# Fitting a minibinder to a short-chain oxidoreductase

An exposed β-strand poses a double chemical problem: its backbone needs hydrogen-bond partners, while the side chains around it need neighbors of suitable shape and charge. Here such a strand, flanked by helices, belonged to a Rhodospirillales SDR family NAD(P)-dependent oxidoreductase, possibly a single domain of it.

Target sequence: MKDFAGKTVIVTGAASGFGKATATRFHEKGASVVLVDKDAETLKSVAEQFADNALAITCDVSDPEAVEQMFSRAIGHCHRAFRAA

Starting 78-residue minibinder: EEEESYVNIAIFDRENYRNLRKLKSKYFRSYESSDISVVKVNGVYYISIKVKKSEESDKKVVEERLKRVEEEIEKLLR

Predicted starting complex, target first:
Amino acid sequence: MKDFAGKTVIVTGAASGFGKATATRFHEKGASVVLVDKDAETLKSVAEQFADNALAITCDVSDPEAVEQMFSRAIGHCHRAFRAA
Amino acid sequence: EEEESYVNIAIFDRENYRNLRKLKSKYFRSYESSDISVVKVNGVYYISIKVKKSEESDKKVVEERLKRVEEEIEKLLR
């Protein structure tokens, strides 16, 4: 079993069953997760099930500009998290 | 009968998270030839997983696909 401590994992479709399961698996292996989905309310509920090291970003991945903004938010989040460590 | 979608994954760390700035959204919409594709660019792993909506709630299918993703990533790390 690989240890993902120190890794950050972005997962799209994270409000759905497979995306949620994927994010949960990486989080259990020590990763910080960034949960991405266009369904903001379901995504918020999913993110609350993670005790820590999870960030929810609402994004429609069919929209290239939304994806670029999502990447910028993820970078900013990681930058702040790594400085605080 | 089946709708298909993609779960896109990007994996990175303290050494390479800034490289996300160099990316276009195209790496999150991989080519369609397989159920799972893995690409490593500038230290960041991009994985696209094709998912049938009927399979999203089947935990055994989900676990099998996750194991295959982990195996593909391990090949790249070696």

All structures and binding effects described here were computed, not measured in a laboratory.

The binder's first strand paired with target residues T8 to T12. Its first helix lay against target F71 and I75, and its second against target F18, T22 and R25. Each design was compared with the parent sequence, the best obtained up to that point.

## Design 1

The replacement was N to D at position 8, a strand residue that hydrogen-bonded to target T12 through both backbone and side chain. This was likely a wash for binding. D8 lost the side-chain bond but kept the backbone bonds, which probably mattered more. The parent sequence was retained.

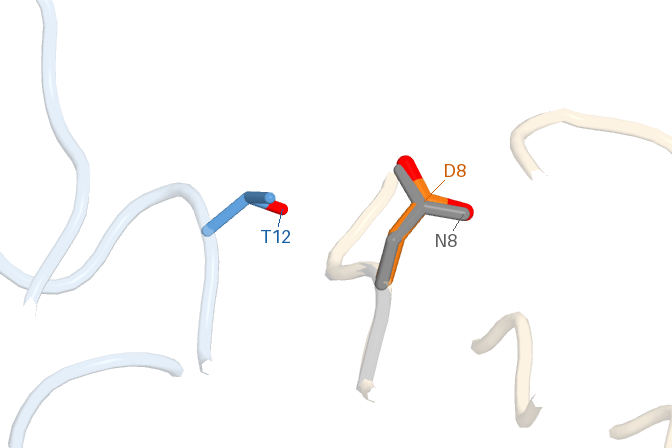
N to D at position 8 beside target T12, with the old side chain gray, the new one orange and target residues blue. Dashes in these pictures mark polar contacts in a single prediction; a bond that most other predictions lack is treated as absent in the text.

## Design 2

S to N at position 57 altered a loop residue with no steady target contact. Modeling suggested that the binder retained its affinity. N57 only grazed target G17, and a new backbone bond from binder E56 to target F18 brought no evident gain. The replacement was not kept.

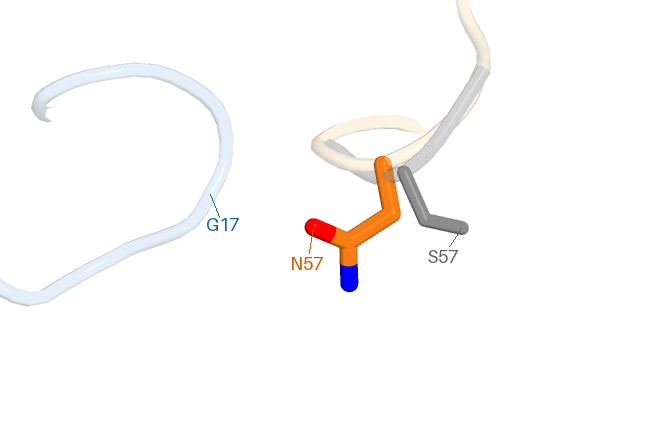
S to N at position 57, with target G17.

## Design 3

This design combined F to S at position 12, D to S at position 13 and E to K at position 56. F12 had packed against target T8, I10 and C78, D13 had formed a salt bridge with target K7, and E56 had brushed target S16 to F18.

Predicted affinity fell, and the set was dropped. S12 preserved only the backbone bond, S13 lost the salt bridge, and K56 remained peripheral. Lost packing and charge pairing could both have contributed.

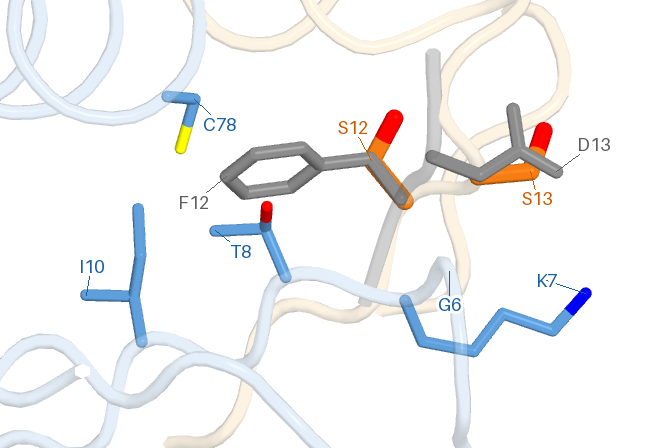
F to S at position 12 and D to S at position 13, with target K7, T8, I10 and C78.

## Design 4

The replacements were V to H at position 7, R to P at position 14 and L to V at position 23. V7 had rested on target F18 and G19, R14 had engaged target F82, and L23 had made no steady contact.

The combination was likely neutral for binding and was not adopted. H7 hydrogen-bonded to the backbone of target T12, P14 touched target K7, and V23 reached target F71 and I75. Losses, including R14's hydrogen bond and D13's salt bridge, may have offset these gains.

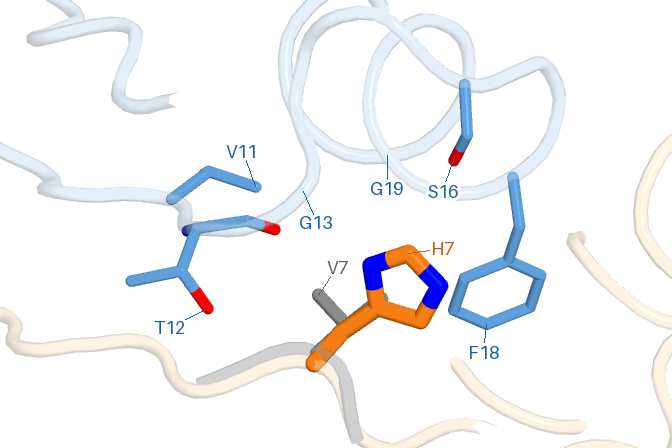
V to H at position 7, with target T12, G13, F18 and G19.

## Design 5

I to W at position 11 accompanied D to E at position 13 and Y to W at position 17. I11 had packed on target V9 and F26, D13 had paired with target K7, and Y17 had lain against target I75, C78, H79 and F82.

Modeling suggested a large loss of affinity, and the design was discarded. No reliable bound arrangement emerged. Every side chain had grown, so crowding was plausible, but no single replacement could be blamed.

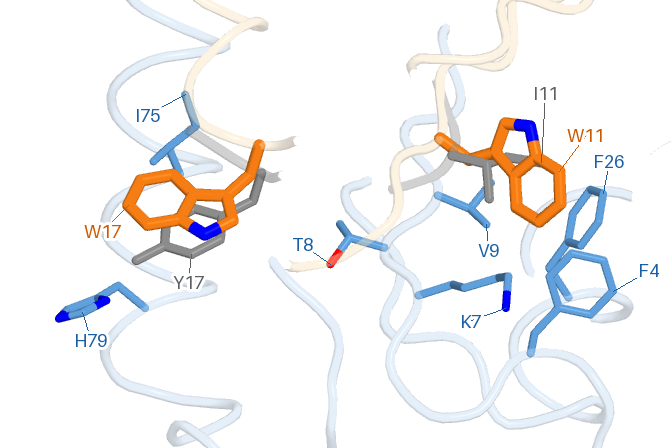
I to W at position 11 and Y to W at position 17, with target V9, F26, I75 and H79.

## Design 6

This design introduced A to P at position 10, E to A at position 56 and E to R at position 71. A10 had shared a backbone hydrogen bond with target I10, whereas E56 and E71 had made little or no contact.

Predicted affinity dropped steeply, and the parent sequence stood. The complex could not be modeled with confidence. Proline lacks an amide hydrogen and may have broken the strand pairing, although it was not tested alone.

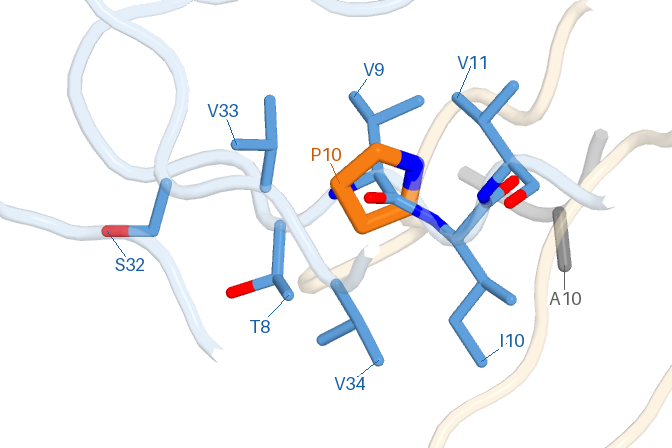
A to P at position 10, laid onto the parent's pose, with target V9, I10 and V11.

## Design 7

The replacements were A to L at position 10, Y to R at position 17 and I to M at position 49. The old residues had contacted, respectively, target I10, the target surface from I75 to F82, and target F18.

This was likely a wash and was not carried forward. L10 kept the backbone bond and reached target F71, R17 still packed on target I75 and C78, and M49 left target F18. Packing gained and packing lost may have balanced.

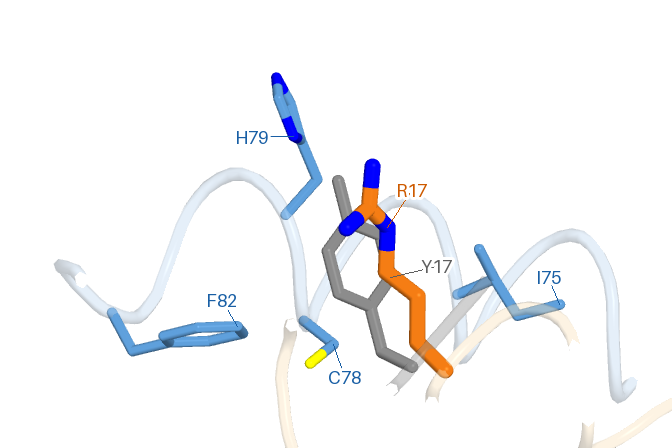
Y to R at position 17, with target I75, C78, H79 and F82.

## Design 8

V to H at position 7 was joined by R to L at position 21 and L to M at position 77. V7 had touched target F18 and G19, R21 had touched target I75, and L77 had lacked a steady partner.

Modeling suggested that the binder gained affinity, and this became the parent sequence. H7 bonded to the backbone of target T12, L21 spread over target F71, S72 and I75, and M77 met target M1. Binder E56 also bonded to the backbone of target F18. Since H7 had appeared in design 4 without net benefit, its companions probably mattered.

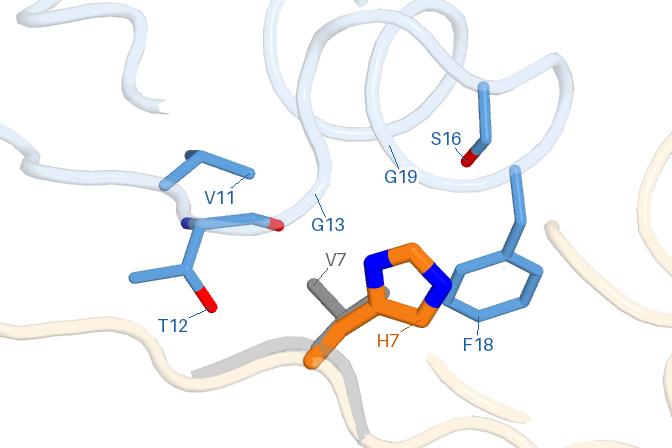
V to H at position 7, with target T12, G13, S16 and F18.

## Design 9

K to Y at position 24 changed a first-helix residue that had scarcely reached target E68. With this single replacement, predicted affinity rose, and the design became the parent sequence. Y24 packed against target V67, E68 and F71. Its ring presumably covered this largely nonpolar patch better than a flexible, charged lysine.

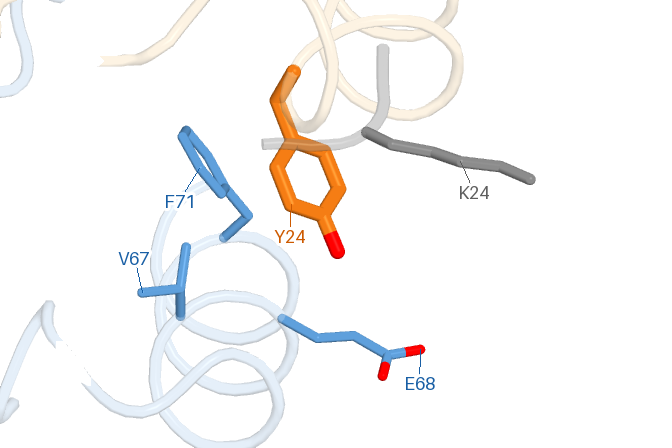
K to Y at position 24, with the old binder laid onto the new pose beside target V67, E68 and F71.

## Design 10

This design combined S to R at position 25, V to I at position 62 and I to L at position 73. In the parent sequence, S25 had no steady contact, V62 packed on target F18 and A21, and I73 packed on target F4 and F26.

The set was likely an improvement and became the parent sequence. Binder R25 formed a salt bridge with target E68, I62 kept both partners, and L73 stayed on target F26 while binder M77 picked up target F4. The charge pair was an attractive explanation, but it was not isolated.

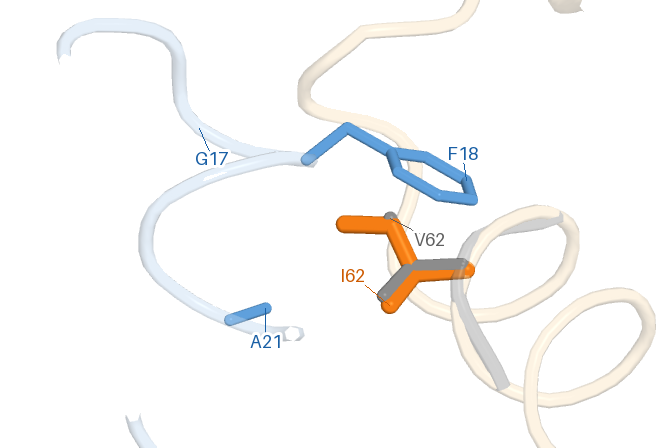
V to I at position 62, with target G17, F18 and A21.

## Design 11

F to R at position 28 replaced a loop residue that had packed on target T12 and F71. Modeling suggested that the binder lost affinity, so F28 stayed. R28 found no steady partner, probably because its charged tip suited this nonpolar contact poorly.

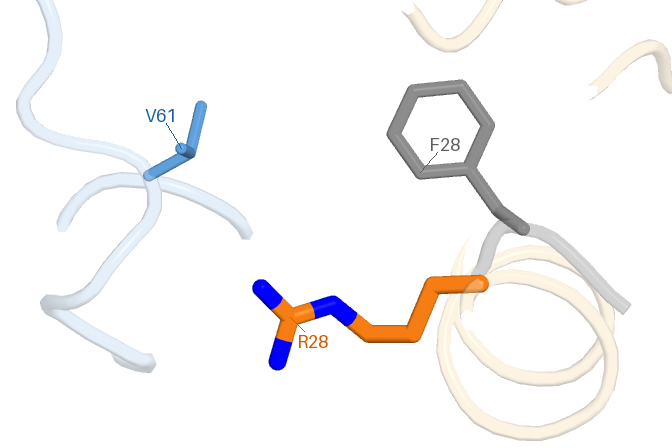
F to R at position 28, with the old binder laid onto the new pose and target V61 drawn.

## Design 12

L to F at position 20 enlarged a first-helix residue resting on target F71. Predicted affinity fell, and the replacement was rejected. F20 reached target I10 as well as F71, but binder Y24 lost target V67 and binder I62 lost target A21. The larger ring may have disturbed the surrounding fit.

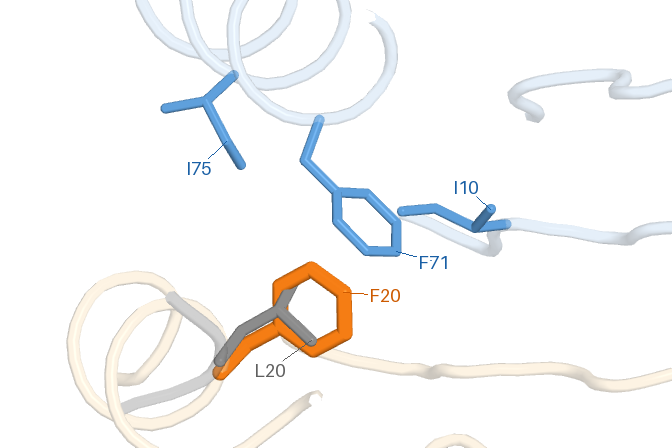
L to F at position 20, with target I10, F71 and I75.

## Design 13

The replacements were Y to A at position 17, F to R at position 28 and E to V at position 56. Y17 had covered target I75 and H79, F28 had contacted target T12 and F71, and E56 had hydrogen-bonded to target S16 and F18.

This was likely a major setback and was abandoned. A17 retained only target I75, R28 merely skimmed target P64, and V56 kept only its backbone bond. The decline exceeded that with R28 alone, suggesting a further cost at position 17, position 56 or both.

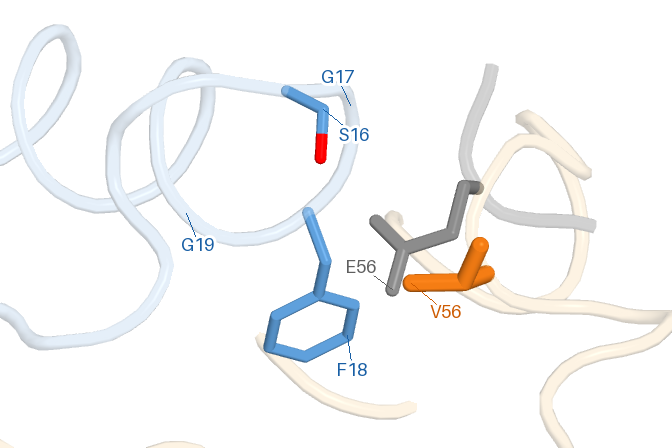
E to V at position 56, with target S16, G17 and F18.

## Design 14

E to A at position 74 altered a second-helix residue that had paired with target K2 in the starting design but no longer made steady contact. Modeling suggested a severe loss of affinity, and E74 was retained. A74 made no steady contact either, so the contacts left this result unexplained.

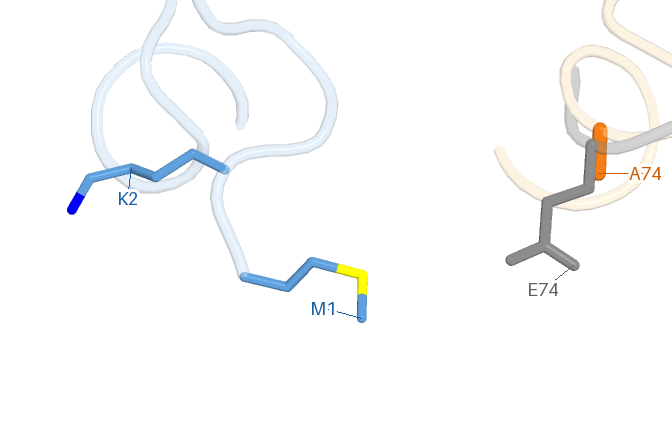
E to A at position 74, with target M1 and K2.

## Design 15

E to W at position 63 replaced a second-helix residue salt-bridged to target R25. Predicted affinity fell sharply, and the parent sequence stood. W63 found no steady partner, and binder E70 lost its bridge to target K29. This basic face of the target apparently favored a carboxylate over a bulky neutral ring.

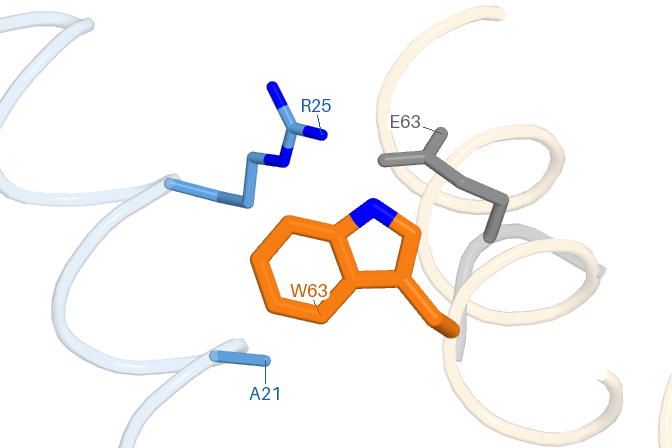
E to W at position 63, with target A21 and R25.

## Design 16

D to I at position 13 changed the loop residue paired with target K7. This was likely a serious setback, and D13 was kept. No dependable pose was obtained. Isoleucine could not pair with lysine, but design 4 had lost that bridge without net harm, so aspartate may also have supported the loop's shape.

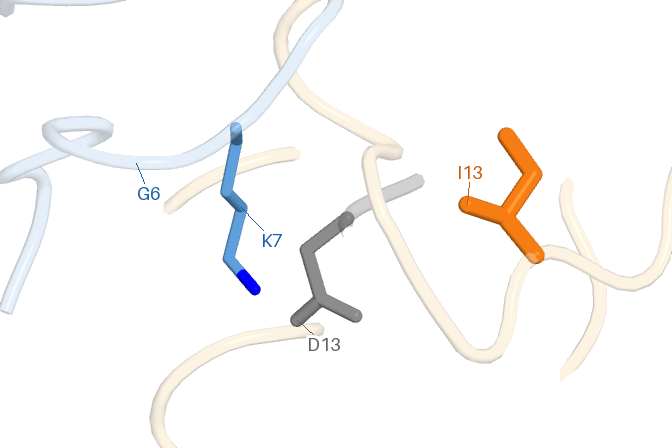
D to I at position 13, laid onto the parent's pose, with target G6 and K7.

## Design 17

This design combined D to Y at position 13, Y to K at position 17 and E to Q at position 70. D13 had paired with target K7, Y17 had packed on target I75 and H79, and E70 had bridged target R25 and K29.

Modeling suggested much weaker binding, and the set was discarded. Y13 lay on target G6, Q70 lost the salt bridges, and K17 reached target E68 and S72. Binder F28 also lost its packing. The new charge pair at position 17 apparently could not compensate for so broad a disruption.

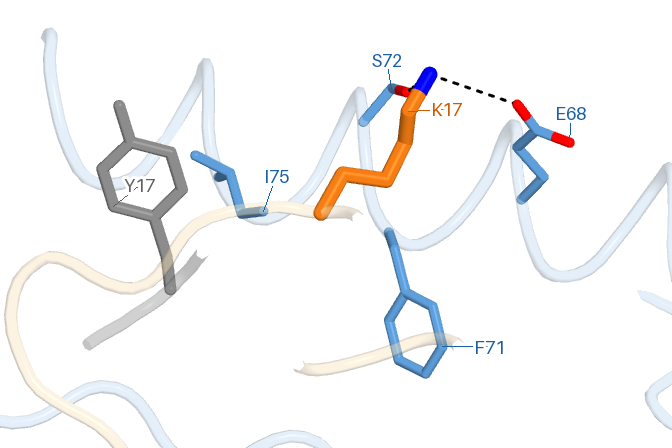
Y to K at position 17, with the old binder laid onto the new pose beside target E68, S72 and I75.

## Design 18

The replacements were H to V at position 7, L to R at position 21 and R to Q at position 78. H7 had bonded to the backbone of target T12, L21 had packed on target I75, and R78 had made no steady contact.

Predicted affinity dropped greatly, and the design was rejected. V7 lost the hydrogen bond, R21 traded its packing for a bond to target S72, and Q78 remained unengaged. The result was consistent with H7, L21 or both having contributed in design 8.

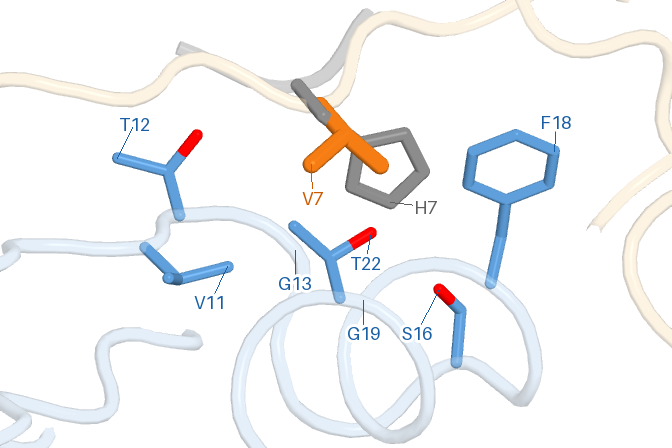
H to V at position 7, with target T12, G13, F18 and G19.

## What the target favors

Design 10, carrying the replacements from designs 8, 9 and 10, was the best overall. Its interface was modeled with confidence, and it was predicted to bind far better than the starting design.

Final sequence: EEEESYHNIAIFDRENYRNLLKLYRKYFRSYESSDISVVKVNGVYYISIKVKKSEESDKKVIEERLKRVEEELEKLMR

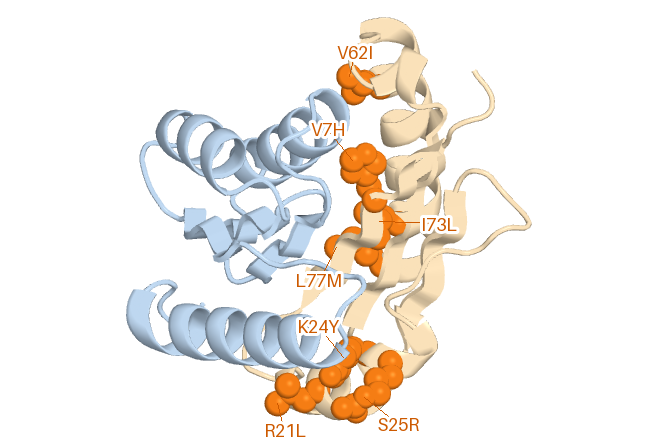
The final complex, with the target pale blue, the binder pale orange and side chains differing from the start as orange spheres.

The predictions favored a binder strand paired with target T8 to T12 through positions 8, 10 and 12, with nonpolar I11 and F12 packing alongside. H7 and E56 supplied hydrogen bonds around target T12, S16 and F18, although neither was tested alone.

The target's V67, F71 and I75 surface favored nonpolar partners of suitable size: aromatic rings at binder positions 24 and 28, and leucine at 20 and probably 21. Binder I49, V51 and I62 covered target F18, while L73 and M77 met target F26 and F4.

Around this packing, the models favored complementary charges: binder D13 against target K7, E63 and E70 against target R25 and K29, and binder R25 against target E68. They also favored keeping E74, for reasons the contacts did not reveal. They argued against phenylalanine at position 20, arginine at 28, loss of the acids at 13 and 63 and, less certainly, proline within the pairing strand.